# Nanobody variants against a chagasin domain protein

The target was the proteinase inhibitor I42 chagasin domain-containing protein from Actinomycetes.

Target sequence: MKTATRLTASLALGMALAATTAAVPGDATAAPHPHQIRAARSVTLTNADDGRTVTVARGDTVTVKLTGIRDQGVRWAWSEPAATAPGVLRRSRGGTSPDGGASAVFRAVGRGTSDVTAYRRCVAAPGHVCPRIVIRWRAAVVVK

Starting nanobody, numbered sequentially along the chain: EVQLVESGGGLVQAGGSLRLSCVASGIAVDLLYLAWYRQPPGNERDWVATIAGDITDYADSVKGRFTVSRDNAKNTLYLQMNSLEPEDTATYYCWDMKRWIWGQGTLVTVSS

Computed backbone of the complex, before any changes:
Amino acid sequence: MKTATRLTASLALGMALAATTAAVPGDATAAPHPHQIRAARSVTLTNADDGRTVTVARGDTVTVKLTGIRDQGVRWAWSEPAATAPGVLRRSRGGTSPDGGASAVFRAVGRGTSDVTAYRRCVAAPGHVCPRIVIRWRAAVVVK
Amino acid sequence: EVQLVESGGGLVQAGGSLRLSCVASGIAVDLLYLAWYRQPPGNERDWVATIAGDITDYADSVKGRFTVSRDNAKNTLYLQMNSLEPEDTATYYCWDMKRWIWGQGTLVTVSS
Repeated sequence: MKTATRLTASLALGMALAATTAAVPGDATAAPHPHQIRAARSVTLTNADDGRTVTVARGDTVTVKLTGIRDQGVRWAWSEPAATAPGVLRRSRGGTSPDGGASAVFRAVGRGTSDVTAYRRCVAAPGHVCPRIVIRWRAAVVVK
Repeated sequence: EVQLVESGGGLVQAGGSLRLSCVASGIAVDLLYLAWYRQPPGNERDWVATIAGDITDYADSVKGRFTVSRDNAKNTLYLQMNSLEPEDTATYYCWDMKRWIWGQGTLVTVSS
């Protein structure tokens, strides 16, 4: 192939030319993907957000804070919130507290949808009786 | 907003029967985690029965005598109480366990 031979190469001597180069300092854009960078946002979900769908962007955080309750010798306690699609939401922190509350922080790491789920159950002190049911909390998080 | 209204309480002789109703508004009853509780005079509220989906459960003190059921077309939860005893005297409450919403209660008095 002779034609354009240089093509490539040469035509872009630029190659050699450009960029590297420098040239690209600015060029580059300086403004790289970059100039589009936005501050990461944070969304907080609580007990009342059961059944919600929220939309976030990659790099955003989603915080879930669930409050437990004590009632007449029983305690309604949450499990630690968990994401169903770790490739979409990755948990960076989480835990439960003695008062029955639970929390977690997730980072949106991939496009797609993940649920966040947690489960509440009744824990009885001696001499008290609990309903033997588990109550689910769930929110859907769509990551664009 | 979800609201729960109980009815059907009254005075009944020991050995009798009553059916309590809990009408839900604001959400379909088959999507709720509902319980019946009762508060005897001067005492704390006690759990009586739970219904969630197709699963029901009862406190030992009422098993075999009480039945919880629902009518989705009427958006109503029922508590059928048979073989009533004076110890069943209480204000009966319907409770949405998920939303922490209580009804106002209906009084049942069982006389000997």

All structures and binding changes described here were computed predictions, not measurements.

## CDR1 and CDR2 along the target's V129–I135 stretch

The first variant was Y33W/Y58F. In CDR1, Y33 lay against target I133, while Y58 in CDR2 only grazed target R132. Predicted binding dropped sharply from that of the starting design. The model could not place the variant reliably, so there were no contacts to interpret, and either edit could have been responsible.

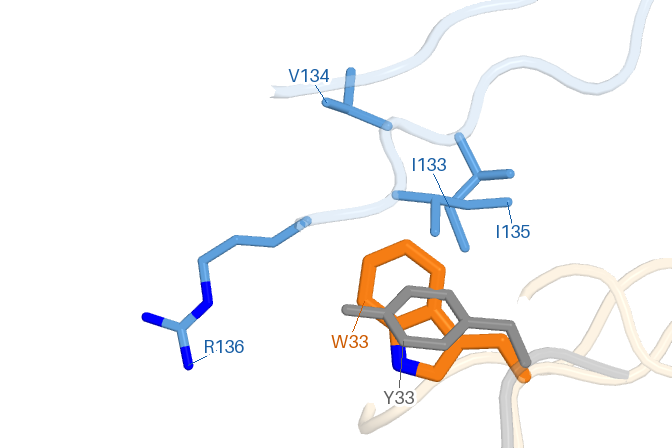
Y33W overlaid on the earlier design's pose near target I133 and I135, with the old side chain gray, the new one orange and target residues blue. The close-ups each come from a single predicted structure, whose polar contacts are dashed; the text counts only contacts that most of the models share.

Y33F/I55R took the hydroxyl off the same tyrosine and put a charge at CDR2 position 55, which had no steady target contact. The modelled interaction was greatly weakened. Again no dependable binding arrangement emerged, and the cause stayed unclear.

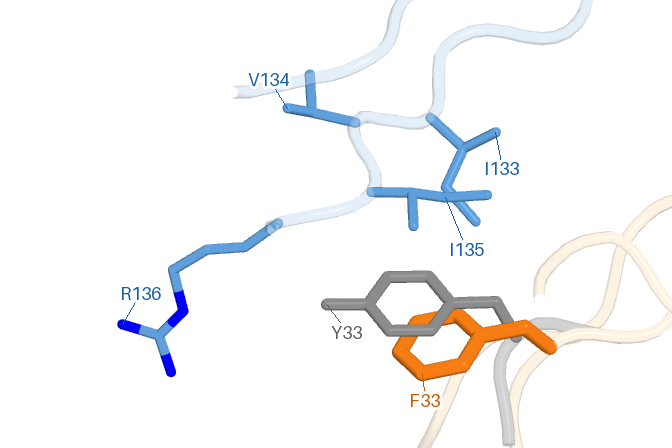
Y33F beside target I133, V134 and I135.

D57E lengthened a CDR2 side chain that formed a salt bridge with target R132. It was predicted to make a better binder and became the best design so far. E57 kept the salt bridge, rested against target P131 and R132, and hydrogen-bonded to the R132 backbone. The extra methylene probably let the carboxylate reach the main chain while preserving the charge pairing.

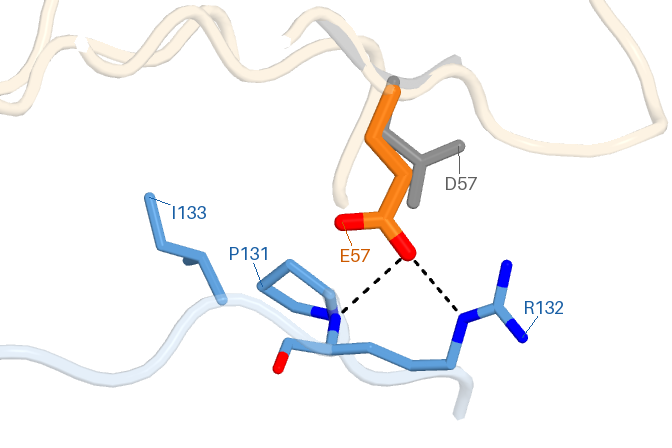
D57E with target P131, R132 and I133.

Y33P/A59R replaced Y33, by then touching target I133 and I135, and A59, a CDR2 residue without a steady partner. Predicted binding rose, and both edits were carried forward. P33 touched only I135, while R59 reached target V129. In the binder's framework, Y37 gained contact with target V74 and a hydrogen bond to W76, and E44 bonded to the backbone of target G73. The pair may have seated the framework better, though neither edit could be credited alone.

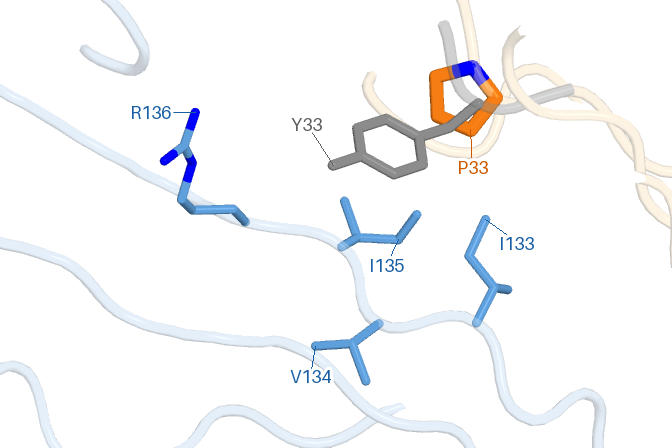
Y33P beside target I133 and I135.

T50I removed the hydroxyl from a CDR2 residue lying against target I133. The computed interaction was weakened, and the edit was dropped. I50 touched target P131 as well as I133, but the recently gained Y37 contacts and the E44 bond to G73 disappeared. Although isoleucine suited this hydrophobic patch chemically, its extra bulk may have nudged the framework out of place.

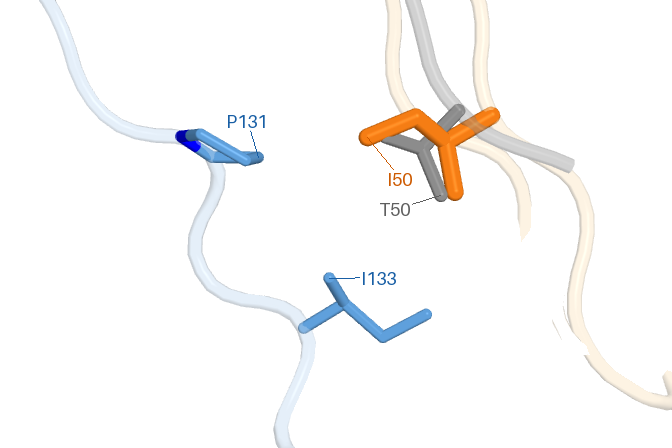
T50I with target P131 and I133.

## The CDR3 anchor and the CDR2 surface

M97W/K98D altered CDR3. M97 touched target W76 and I135 and made a backbone hydrogen bond to R120. K98 formed a salt bridge with target D50, lay along I135 and bonded to the R136 backbone. The variant was predicted to be a far poorer binder than the best design so far, and it had no reliable placement. An aspartate facing target D50 would plausibly be repelled, and tryptophan may also have crowded the site.

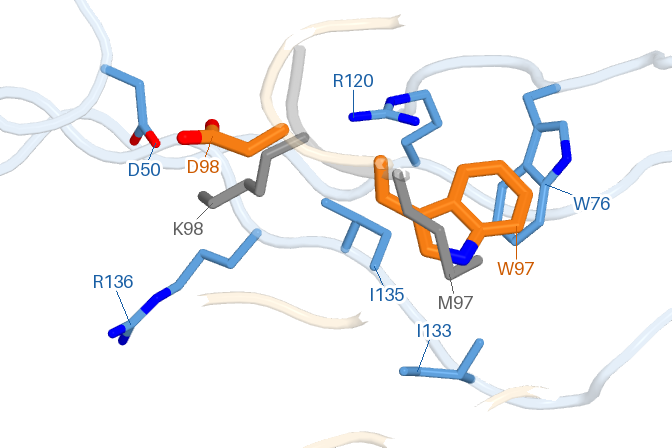
M97W/K98D overlaid on the earlier design's pose, with target D50, W76, R120, I135 and R136.

A52P/R59A changed binder A52, which only brushed target I133, and removed the arginine lying against target V129. Predicted binding fell steeply. P52 settled against I133, but A59 had no steady contact, and the Y37 contacts and the E44 bond to G73 were lost. Losing the arginine's reach, stiffening CDR2 with proline, or both could have accounted for this.

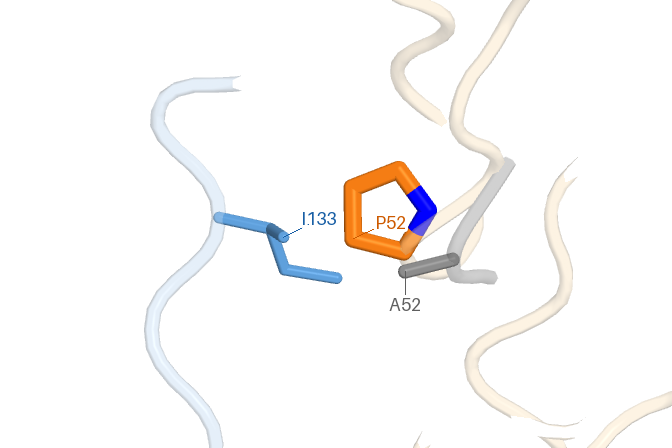
A52P beside target I133.

R59K kept the positive charge at the binder position touching target V129. The modelled interaction was weakened, so R59 stayed. K59 held no steady contact and the binder shifted, gaining a salt bridge from R45 to target D71 but losing the same Y37 and E44 interactions. Charge alone was apparently insufficient, and arginine's broad, flat end may have covered the valine better.

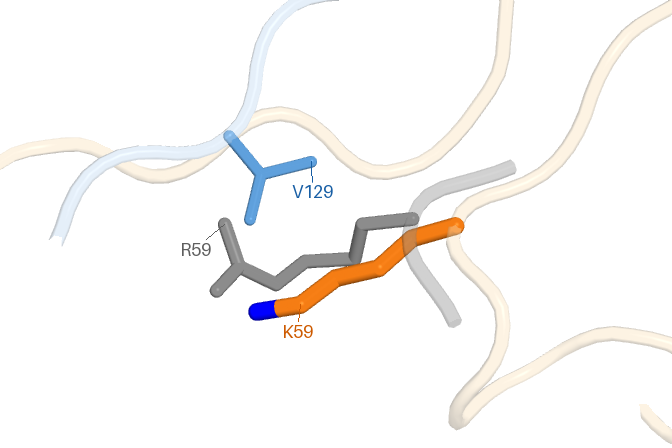
R59K near target V129.

## Binder position 57 and the target's P131–I133 loop

E57W replaced the glutamate that lay against target P131 and R132, paired with the R132 charge and bonded to the R132 and I133 backbones. It was predicted to leave a much poorer binder. No trustworthy complex was obtained. The bulky indole could not accept those hydrogen bonds or form a salt bridge, which probably explained the loss.

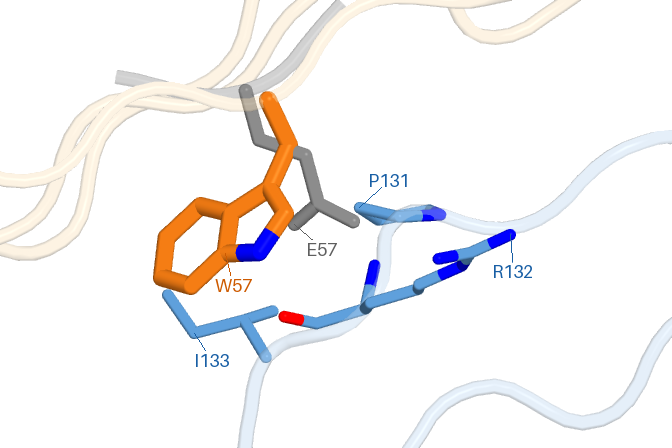
E57W with target P131, R132 and I133.

P33S/E57L exchanged the binder's proline at target I135 for a small polar residue, and the glutamate at target R132 for a hydrophobic one. Predicted binding dropped heavily. The model found no convincing placement. Leucine lacked the carboxylate, as tryptophan had, but serine may have contributed too.

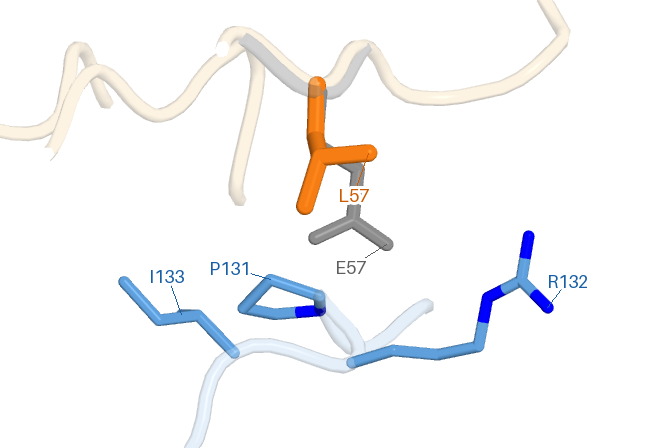
E57L overlaid on the earlier design's pose, with target P131, R132 and I133.

T50K/E57Y changed the threonine against target I133 along with that same glutamate. The computed interaction was severely weakened. With the binder's position uncertain, the reason could only be inferred: the variant removed the acidic partner of target R132 and put a long, positive side chain beside a hydrophobic residue.

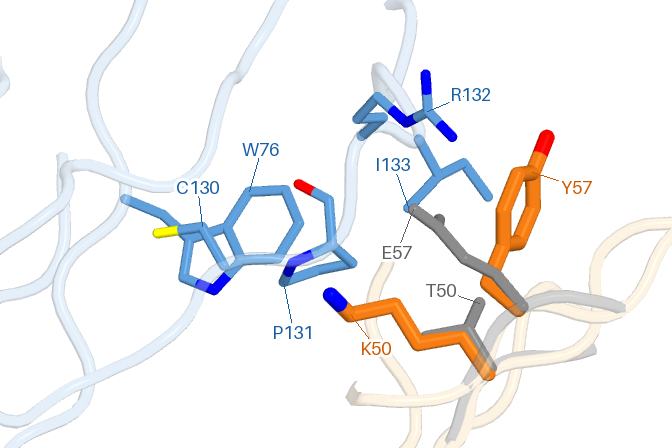
T50K/E57Y overlaid on the earlier design's pose, with target W76 and C130 to I133.

## CDR3 and CDR2 across the target's strands and loops

T50I/K98R combined the earlier edit at target I133 with a change to the lysine that engaged target D50, I135 and the R136 backbone. It was predicted to be a far poorer binder than the best design so far. I50 behaved as before, with the same framework losses. R98 kept the salt bridge to target D50 but lost I135 and R136. Since T50I alone had cost less, arginine probably added to the penalty by filling only part of lysine's role.

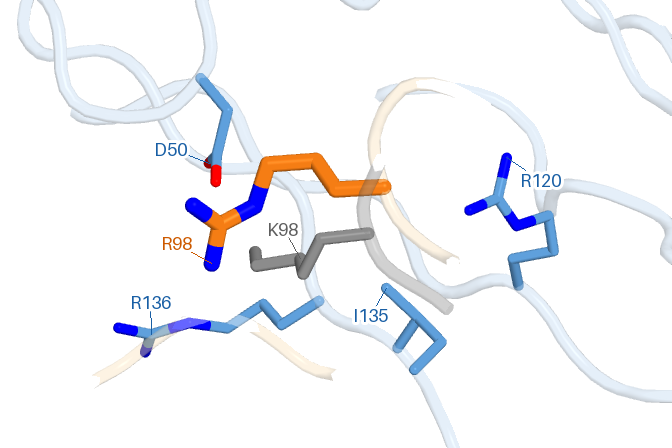
K98R with target D50, R120, I135 and R136.

D30G/W100M changed D30 in CDR1, which had no steady target contact, and W100 in CDR3, which covered target T67, G68, I69 and R120. Predicted binding rose, making this the best design so far. G30 also made no steady contact, and M100 kept all of the tryptophan's partners except T67. Binder Q39 and D46 gained hydrogen bonds to target Q72 and H128, respectively, and binder W95 reached I69. The slimmer, flexible methionine may have allowed a closer fit, although glycine could have helped indirectly.

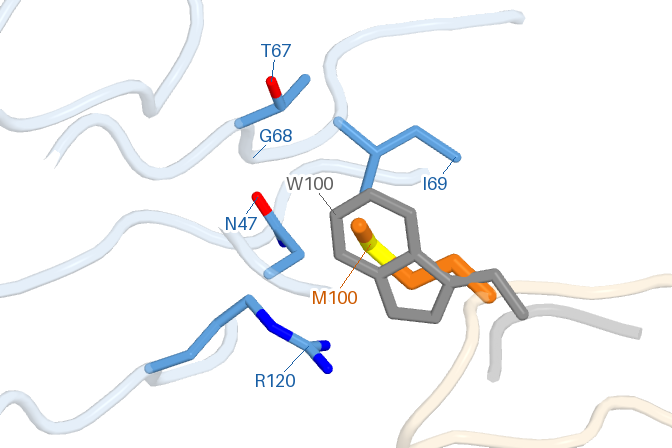
W100M with target T67, G68, I69 and R120.

E57D/M100F shortened the acid at target P131 and R132 and put a ring in place of the methionine at target G68, I69 and R120. The modelled interaction was much weakened. D57 formed a salt bridge with R132 but lost the close packing and backbone bond, while F100 touched the same residues as methionine. Binder K63 came near the like charge of R132, and hydrogen bonds from binder Q39 and E44 to target Q72 and H128 vanished. The shorter acid was a likely contributor, given the earlier D57E result, but phenylalanine's share was unknown.

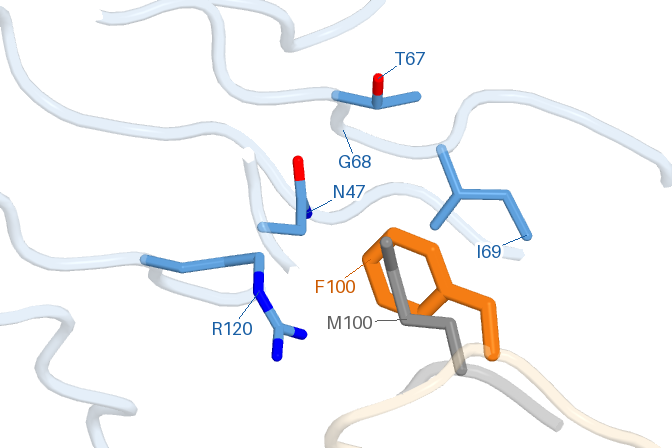
M100F with target G68, I69 and R120.

E57S/M97G trimmed the glutamate at target P131 and R132 and the methionine that lay against target W76 and bonded through its backbone to R120. The result was predicted to be a far poorer binder. S57 hardly reached R132, and G97 kept the backbone bond but lost W76. Binder Y37 and Q39 also lost their target contacts. Both shortened residues probably left gaps, and their effects could not be separated.

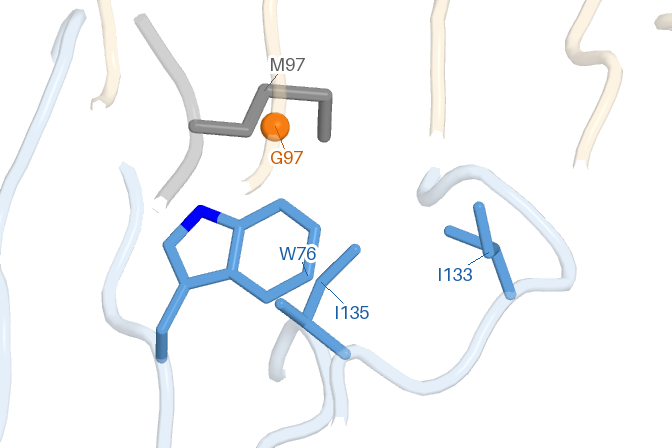
M97G near target W76, I133 and I135.

R59H placed a ring at the binder position resting on target V129. Predicted binding stayed about level, and R59 was retained. H59 still touched V129. Together with the lysine result, this suggested that a flat group covering the valine mattered more than a positive charge.

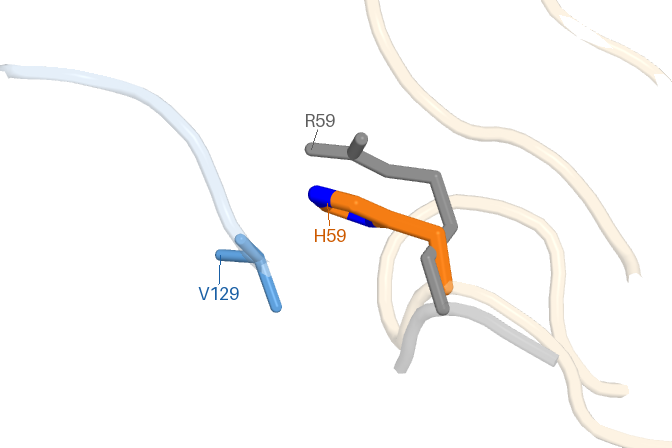
R59H beside target V129.

## The interface as a whole

The best design overall carried D30G/Y33P/D57E/A59R/W100M. It was predicted to bind far better than the starting nanobody, with a confidently modelled interface.

Final sequence: EVQLVESGGGLVQAGGSLRLSCVASGIAVGLLPLAWYRQPPGNERDWVATIAGDITEYRDSVKGRFTVSRDNAKNTLYLQMNSLEPEDTATYYCWDMKRMIWGQGTLVTVSS

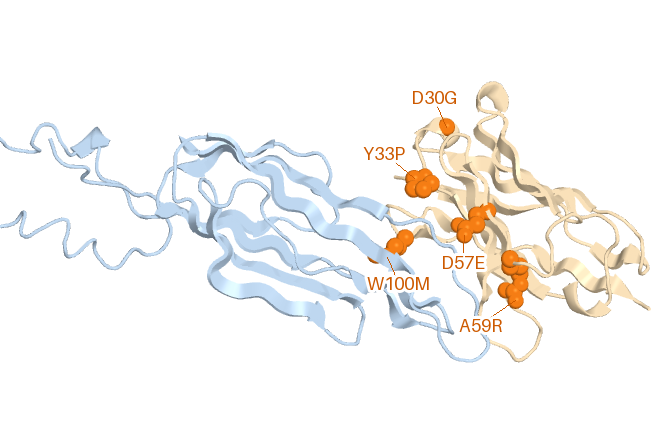
The final complex, with the target pale blue, the binder pale orange and side chains differing from the start as orange spheres.

Along the target's V129–I135 stretch, the predictions favored glutamate at binder position 57, long enough to lie against P131 and bond to the R132 backbone. That bond persisted in the final model even though the salt bridge did not. They also favored arginine or histidine at 59 over target V129, and the modest threonine at 50 against target I133. Proline at 33, touching target I135, was supported only as part of a pair.

In CDR3, the preferred designs kept methionine at 97 against target W76 and lysine at 98 linking target D50 to the R136 backbone. Methionine at 100 covered target G68, I69 and R120, though it was never tested alone. Unedited framework residues carried much of the rest: Y37 at target V74 and W76, Q39 and E44 to D46 around target Q72 and H128, and W47 along target V129 to P131.

The predictions argued against shortening or removing the acid at 57, enlarging 50, using lysine at 59, or disturbing M97 and K98, although some of that evidence came from paired edits. A new local contact was no sign of predicted improvement when Y37 and its framework neighbors lost their hold.